# A nanobody against an Escherichia coli tail fiber assembly protein

Target: ENAWHLMEDHRGKTVWRLESGSALLITEPGPLPENVTEIKPDGEFCRWDGSSWFKDEAAEQAYRVSEAENKKRELIQEATNTINILQDAVDLNMATDDESALLPLWKKYRVLLNRTDTGNAPDIVWPESPSPDHHAG

Starting nanobody, numbered sequentially along the chain: QVQLAETGGGLVQPGGARTLSCAASESISSFSGMGWYRQAPGKPRELVAEILRFGAKYYGDSLKGRFTISRDNAANTVNLQMNNLAPEDTALYYCNAWRWEGDDAVPYWGQGTQVTVSS

The two are predicted to dock like this:
Amino acid sequence: ENAWHLMEDHRGKTVWRLESGSALLITEPGPLPENVTEIKPDGEFCRWDGSSWFKDEAAEQAYRVSEAENKKRELIQEATNTINILQDAVDLNMATDDESALLPLWKKYRVLLNRTDTGNAPDIVWPESPSPDHHAG
Amino acid sequence: QVQLAETGGGLVQPGGARTLSCAASESISSFSGMGWYRQAPGKPRELVAEILRFGAKYYGDSLKGRFTISRDNAANTVNLQMNNLAPEDTALYYCNAWRWEGDDAVPYWGQGTQVTVSS
């Protein structure tokens, strides 16, 4: 029996898992788990080297690029949905004057989105969407 | 106010399988990590599985490859597939999410869903 371990109380402490850097609030009495440290990482994308955290800059950059690629895909999908609705209205001779004017603006926006380079994330200049509040022409 | 809602718990026979699902009130991509912890009566809460934003997965030592965590961005859920369940897997299973808010890593927890493996 390890009776002296029953006297440890780390409740209320935040510790960090060595494998992932994720935070864990200690809510139960007893010794700290073996796979944690009380040493706080200096933000996301840190890796444990056995005694300290160090920043994995390549992993951070890869994530920023992936996040930007996801945003690009979402914006293209939203533009495509809007274009499809406008195109249907034009094809059926049901388009209002506003809808007819918006269609080429949305098509241009999608072209510019496809050409947007995400490799310099997060420093990306996104094209401005043609919202209902913008001049149509 | 982040809210996490677990579903999929219940009574299961030994050797059976279950999928737990955790739905979040905001995009799961906003978290640095999400995962599952469990707590049996009289025992400390322990890691079951964690999946990080960039896809890395981590599992508790005692699971012996029986559990798989996955993320479903379309459904906005994190799921835990549990196979070959044994009475020792009986516990309250909690969804967890965490992210950096300024200089602090901030955890969020669900209310838990009970999984009971009959002996």
């Amino acid at each position: 029996e390890n009776a002296w371990h029953l006297m440890e109380d780390h409740r209320g402490k935040t510790v960090w898992r060595l494998e992932s850097g994720s935070a864990l609030l200690i809510t139960e009495p007893g010794p700290l788990p073996e796979n944690v440290t009380e040493i706080k990482p200096d933000g996301e994308f840190c890796r444990w080297d056995g005694s300290s955290w160090f920043k994995d800059e390549a992993a951070e950059q890869a994530y920023r690029v992936s996040e930007a690629e996801n945003k690009k895909r979402e914006l293209i999908q939203e533009a495509t949905n809007t274009i499809n609705i406008l195109q249907d209205a034009v094809d059926l001779n049901m388009a209002t004057d506003d809808e007819s004017a918006l269609l080429p603006l949305w098509k241009k926006y999608r072209v510019l989105l496809n050409r947007t380079d995400t490799g310099n994330a997060p420093d990306i200049v996104w094209p401005e969407s043609p919202s209902p509040d913008h001049h149509a022409g | 106010q982040v809210q996490l809602a677990e579903t999929g718990g219940g009574l299961v026979q030994p050797g059976g399988a279950r999928t737990l699902s955790c739905a979040a009130s905001e995009s799961i991509s906003s978290f640095s990590g999400m995962g599952w912890y469990r707590q049996a009566p009289g025992k400390p809460r322990e890691l079951v599985a964690e999946i990080l934003r960039f896809g890395a997965k981590y599992y508790g030592d005692s699971l012996k490859g029986r559990f798989t965590i996955s993320r479903d961005n379309a459904a906005n859920t994190v799921n835990l597939q549990m196979n070959n369940l044994a009475p020792e897997d009986t516990a309250l299973y909690y969804c967890n999410a965490w992210r950096w808010e300024g200089d602090d890593a901030v955890p969020y927890w669900g209310q838990g869903t009970q999984v009971t493996v009959s002996s």

All structures and effects here are computed rather than measured, and real binding may differ.

## CDR2 and the neighbouring loops

What do R53Y, Y58R and W100S do to the starting design, the first incumbent?

Prediction: They are expected to hurt badly. Originally, Arg53 forms a salt bridge with target Glu44, Tyr58 lies against target Glu19 and Ser20, and Trp100 covers target Lys40, Pro41, Gly43 and Glu44. The variant has no reliable pose, so blame cannot be apportioned.

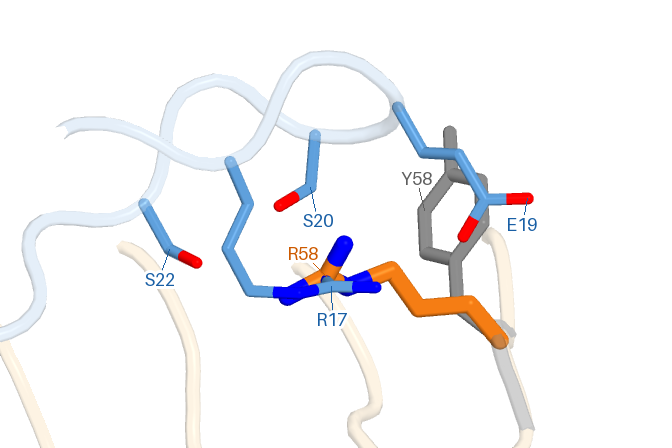
Y58R overlaid on the earlier pose near target Arg17, Glu19, Ser20 and Ser22, with old side chains gray, new ones orange and target residues blue. The close-ups each come from a single predicted structure, whose polar contacts are dashed; some don't hold up in repeat predictions, and the text doesn't count them.

How does a variant with S32Y, F54T and Y58K fare?

Prediction: It underperforms severely in silico, with no dependable placement. Tyrosine may crowd the spot where Ser32 hydrogen-bonds to target Glu44, and threonine may be too short to replace Phe54 against target Phe45.

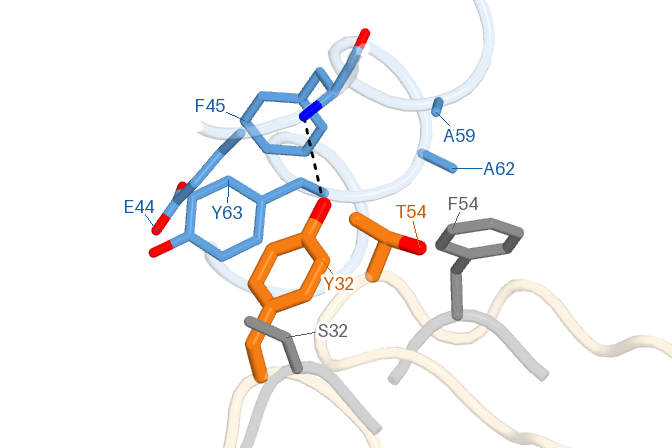
F54T and S32Y near target Glu44, Phe45 and Tyr63.

What follows from Y58R, W100V and D104P?

Prediction: The set is predicted to be very damaging, leaving the pose uncertain. Two aromatic rings go, along with the charge that pairs Asp104 with target Lys40. Proline may also distort CDR3.

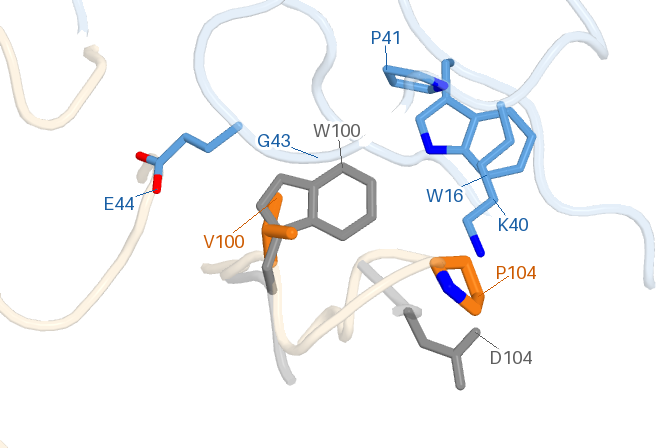
W100V and D104P overlaid on the earlier pose near target Trp16, Lys40 and Glu44.

What about L52F, F54L and D103E?

Prediction: These are expected to hurt greatly, and no credible pose emerges. Leu52 rests on target Ser20, Phe54 on target Phe45, and the Asp103 backbone bonds to target Lys40. Each edit preserves chemical character, so shape may matter.

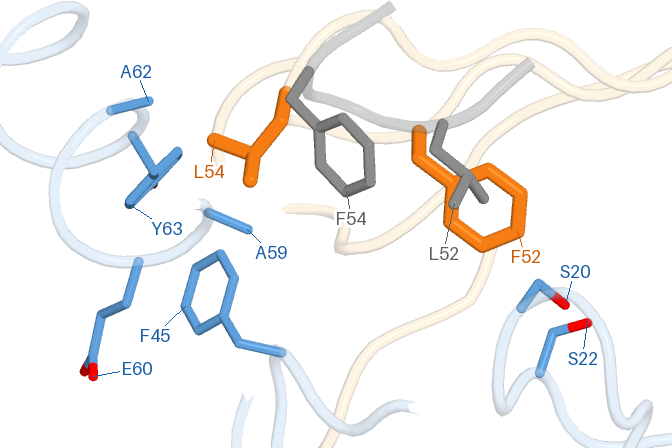
F54L and L52F near target Ser20, Ser22, Phe45 and Tyr63.

How do S29T, R53I and D103L compare with the incumbent?

Prediction: They underperform heavily in silico, without a settled pose. Ser29 only grazes target Tyr63. The likelier cost is at Arg53, since isoleucine can neither pair with target Glu44 nor hydrogen-bond to target Tyr63.

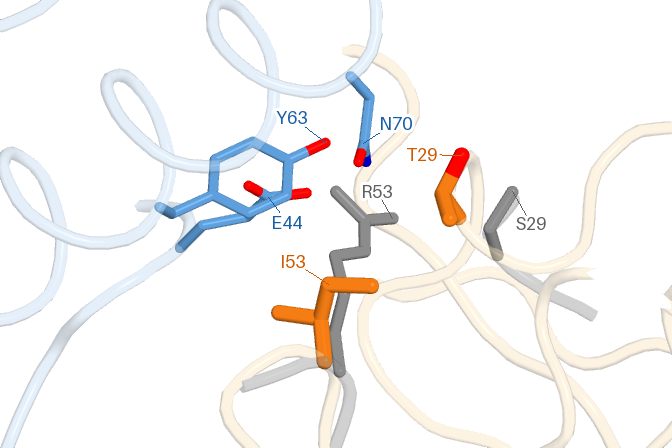
R53I and S29T near target Glu44, Tyr63 and Asn70.

What is the effect of S32K, E50T and F54H?

Prediction: It is predicted to be highly damaging, with no trustworthy pose. Glu50 pairs with target Arg17 and hydrogen-bonds to target Ser20 and Ser22, whereas threonine is shorter and uncharged. Lys32 might suit target Glu44 electrostatically, but any benefit is hidden.

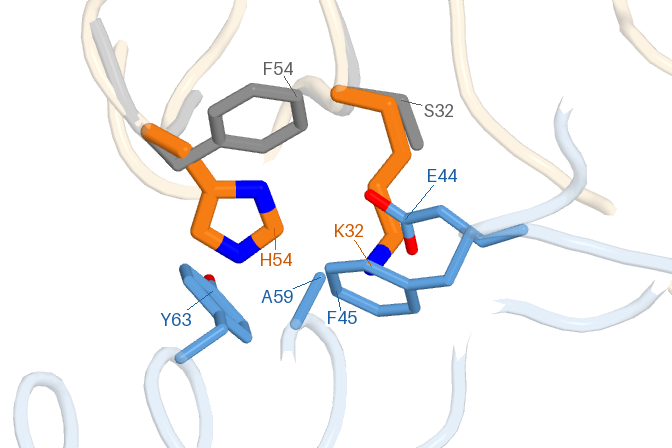
F54H and S32K overlaid on the earlier pose near target Glu44, Phe45 and Tyr63.

## CDR3, the target's strands and the Lys40 loop

What happens with S29L, K57E and W100E?

Prediction: The variant is predicted to be tolerated, about level with the starting design, which stays the incumbent. Leu29 and Glu57 make no lasting contact. Glu100 gives up tryptophan's packing for a salt bridge with target Lys40, while Asp104 loses its own. The new pairing may compensate for the losses.

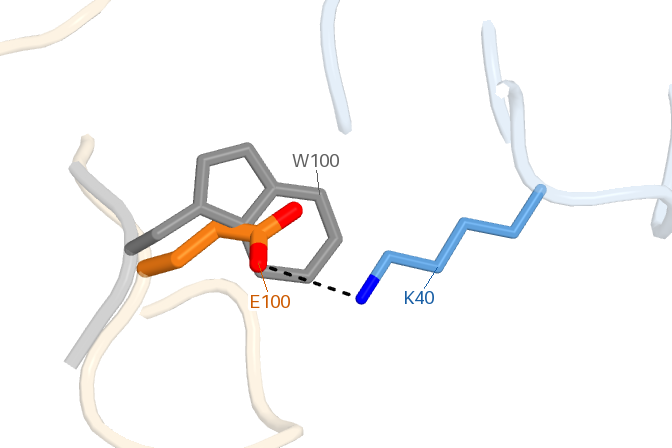
W100E beside target Lys40, with the old binder overlaid on the new pose.

Where do F54Y, A105P and P107F lead?

Prediction: This variant outperforms by a wide margin in silico and becomes the incumbent. Tyr54 keeps the contact with target Phe45 and adds the helical target residues Ala59 and Tyr63. Pro105 packs against target Trp16 and Ala23, which alanine only brushed. Phe107 covers target Ala23, Leu24 and Leu25, where proline had no steady contact. The added nonpolar burial probably outweighs the hydrogen bonds lost from Glu50 and Tyr58, though no edit is tested alone.

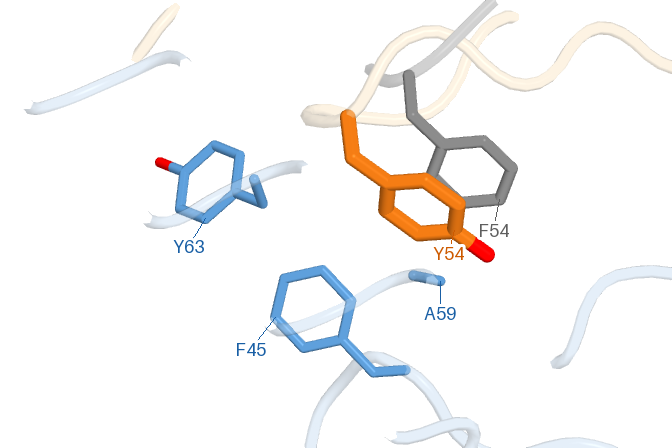
F54Y beside target Phe45, Ala59 and Tyr63.

How does this incumbent respond to L52N, W98L and F107T?

Prediction: The edits are expected to hurt considerably. Asn52 loses leucine's faint contact. Leu98 keeps target Ser22 but loses target Ala23, and Thr107 leaves the patch from target Ala23 to Leu25 altogether. Those hydrogen bonds from Glu50 and Tyr58 return, yet apparently cannot replace the packing.

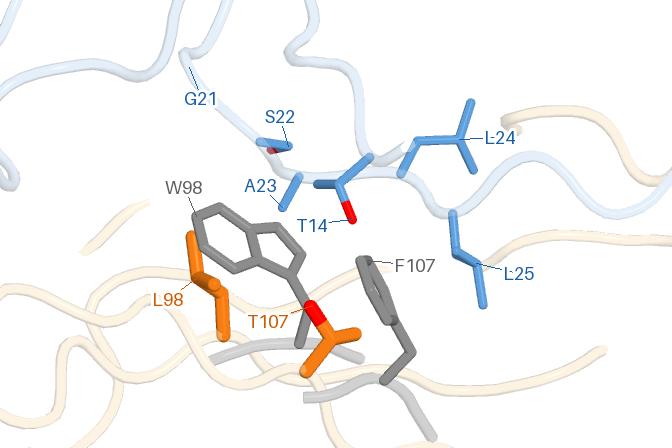
W98L and F107T near target Ser22, Ala23, Leu24 and Leu25.

What comes of L52F, D103S and P105Y?

Prediction: They are predicted to be severely damaging, and the placement is unresolved. Tyrosine may be too large where Pro105 meets target Trp16 and Ala23, and phenylalanine may crowd the site of Leu52 near target Ser20.

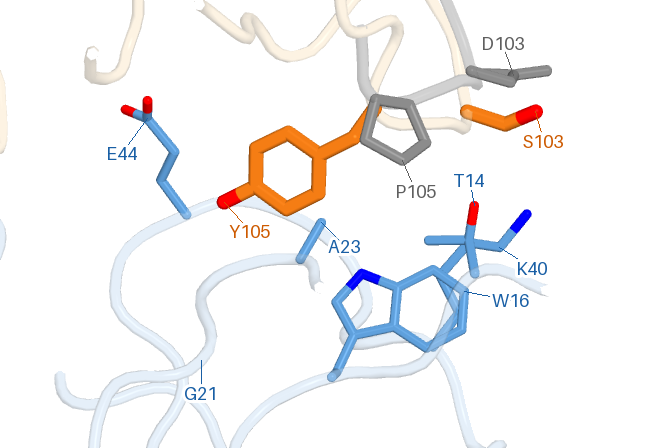
P105Y and D103S near target Trp16, Ala23 and Lys40.

What results from E50D, W100G and D103E?

Prediction: The variant underperforms sharply in silico. Asp50 retains the bonds to target Arg17 and Ser22, so the cause probably lies elsewhere. Gly100 abandons tryptophan's packing on target Trp16, Lys40, Pro41 and Gly43, and Glu103 loses the backbone bond to target Lys40.

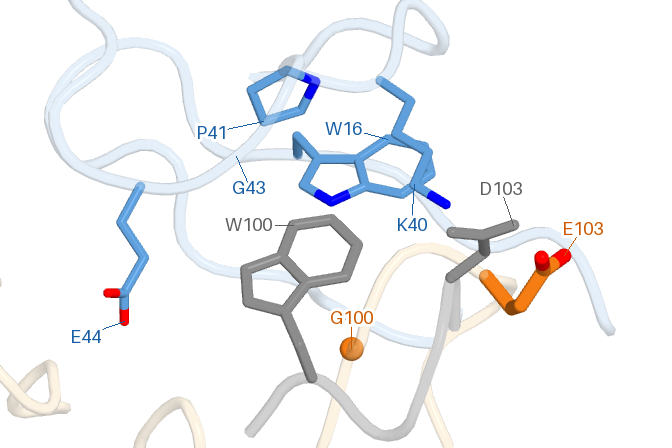
W100G and D103E near target Trp16, Lys40, Pro41 and Gly43.

## The contacts around target Arg17 and Glu44

How do S32L, E50W and D103A fare?

Prediction: They are expected to hurt badly, with no convincing pose. Tryptophan puts uncharged bulk where Glu50 paired with target Arg17, and leucine adds nonpolar bulk beside target Glu44.

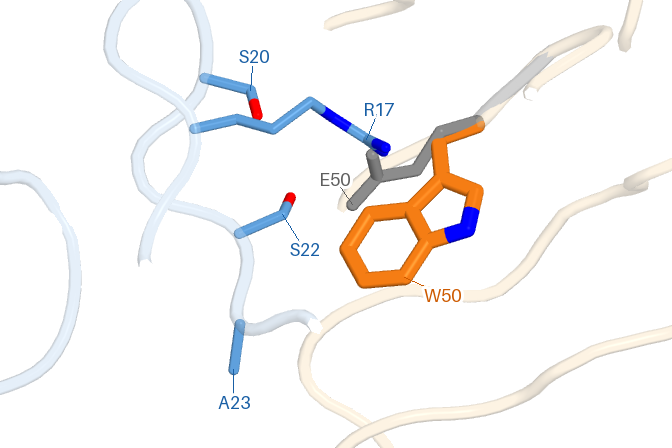
E50W overlaid on the earlier pose near target Arg17, Ser20 and Ser22.

What do S32P, Y58F and D103S do?

Prediction: They are predicted to be tolerated, with no clear change, so the incumbent stays. Pro32 packs against target Glu44 without serine's hydrogen bond. Phe58 keeps tyrosine's contacts with target Glu19 and Ser20, suggesting that the ring matters more than the hydroxyl. Ser103 preserves the bond to target Lys40, which comes from the backbone.

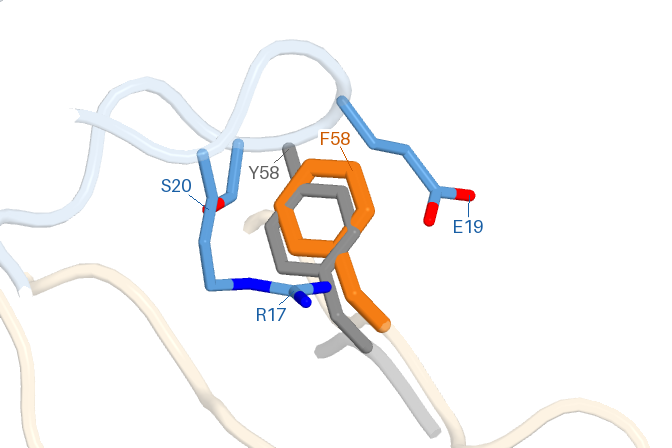
Y58F near target Arg17, Glu19 and Ser20.

What is the outcome of S32A, Y54M and W100Y?

Prediction: Together they are expected to help, and the variant becomes the incumbent. Ala32 packs against target Glu44 without a hydrogen bond. Flexible Met54 keeps target Phe45 and Tyr63, trading target Ala59 for Ala62. Tyr100 gives up packing on target Lys40 and Pro41, but hydrogen-bonds to target Trp16 and lies against target Gly43 and Glu44. Arg53 also gains a hydrogen bond to target Tyr63. The new bonds may explain the gain, but the credit cannot be divided.

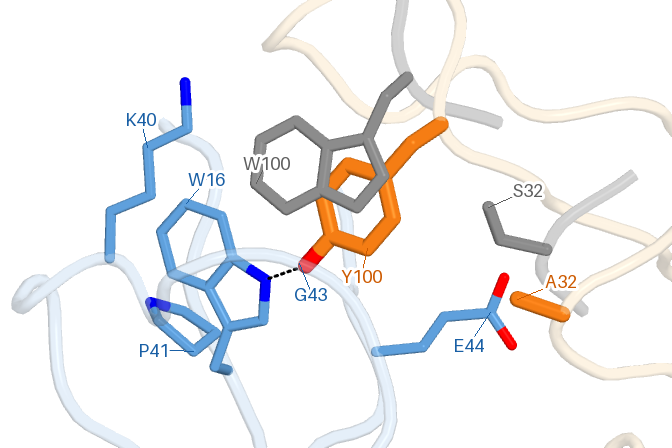
W100Y and S32A near target Trp16, Lys40, Gly43 and Glu44.

How does that design take R53I, D104M and P105L?

Prediction: The set is predicted to be very damaging, and the pose becomes unreliable. It removes the charges that pair with target Glu44 and Lys40, a plausible cause, and replaces the rigid proline lying on target Thr14, Trp16 and Ala23.

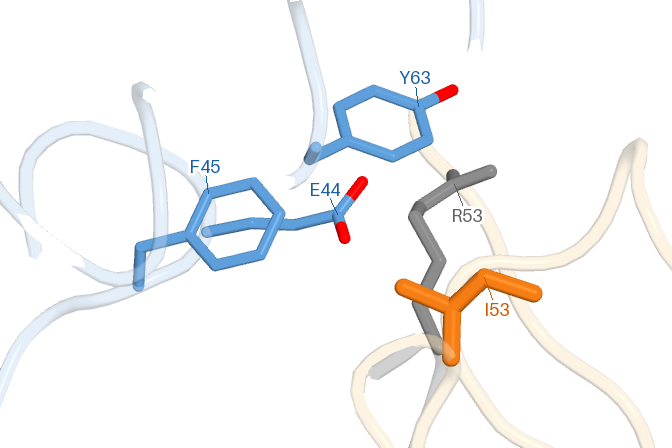
R53I overlaid on the earlier pose near target Glu44, Phe45 and Tyr63.

What happens with L52Q, Y100H and F107Y?

Prediction: The variant underperforms markedly in silico. Gln52 shifts from target Ser20 to Ser22. His100 loses the bond to target Trp16 and only skims target Glu44. Tyr107 hydrogen-bonds to target Thr14 and keeps target Leu25, but leaves target Ala23 and Leu24. Framework contacts also move, suggesting that the nanobody has slid.

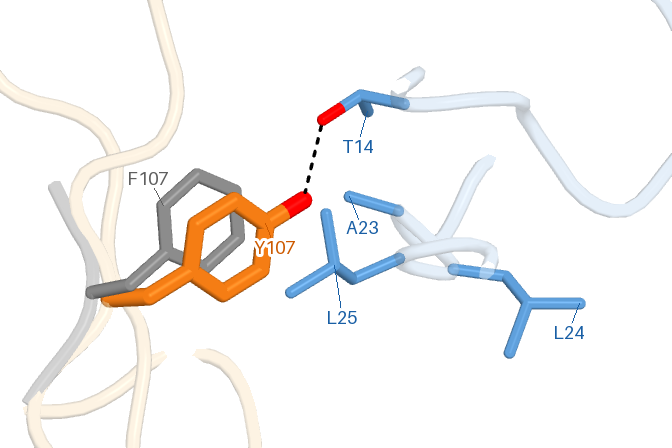
F107Y near target Thr14, Ala23, Leu24 and Leu25, with the old binder overlaid on the new pose.

## What this target wants

The best design carries S32A, F54M, W100Y, A105P and P107F. It far outperforms the start in silico, and its predicted interface is moderately confident.

Final nanobody: QVQLAETGGGLVQPGGARTLSCAASESISSFAGMGWYRQAPGKPRELVAEILRMGAKYYGDSLKGRFTISRDNAANTVNLQMNNLAPEDTALYYCNAWRYEGDDPVFYWGQGTQVTVSS

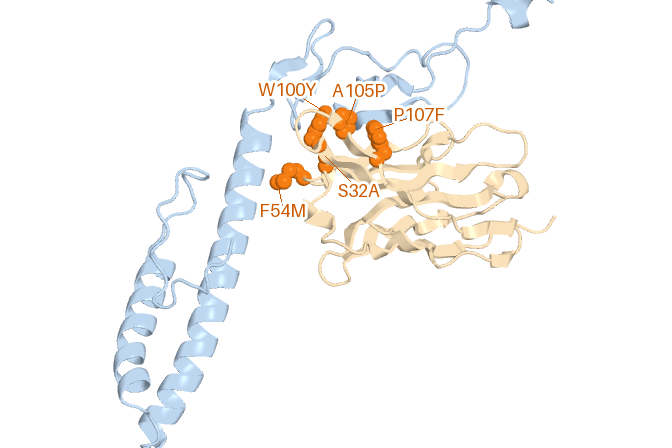
The final complex, with the target pale blue, the binder pale orange and side chains that differ from the start as orange spheres.

Because edits came in groups, preferences at single positions are inferences. The predictions favor nonpolar coverage of the target's strands by Trp98, Pro105 and Phe107, especially around target Trp16 and Ala23 to Leu25. They favor methionine or tyrosine at binder position 54, reaching target Phe45 and Tyr63. At binder position 100 they favor tyrosine bonded to target Trp16, although tryptophan and glutamate also serve in earlier designs.

They also favor keeping Arg53 opposite target Glu44, Asp104 opposite target Lys40, and Glu50 near target Arg17 and Ser22. Elsewhere on the binder, they favor leucine at 52, an aromatic ring at 58 and a small residue at 32. Position 103 works through its backbone and can accept serine.

The edits to avoid are those seen only in poorly performing variants: bulk at binder positions 32 and 105, positive charge at 58, small side chains or histidine at 100, more polar residues at 107, and removal of the charges at 50, 53 or 104.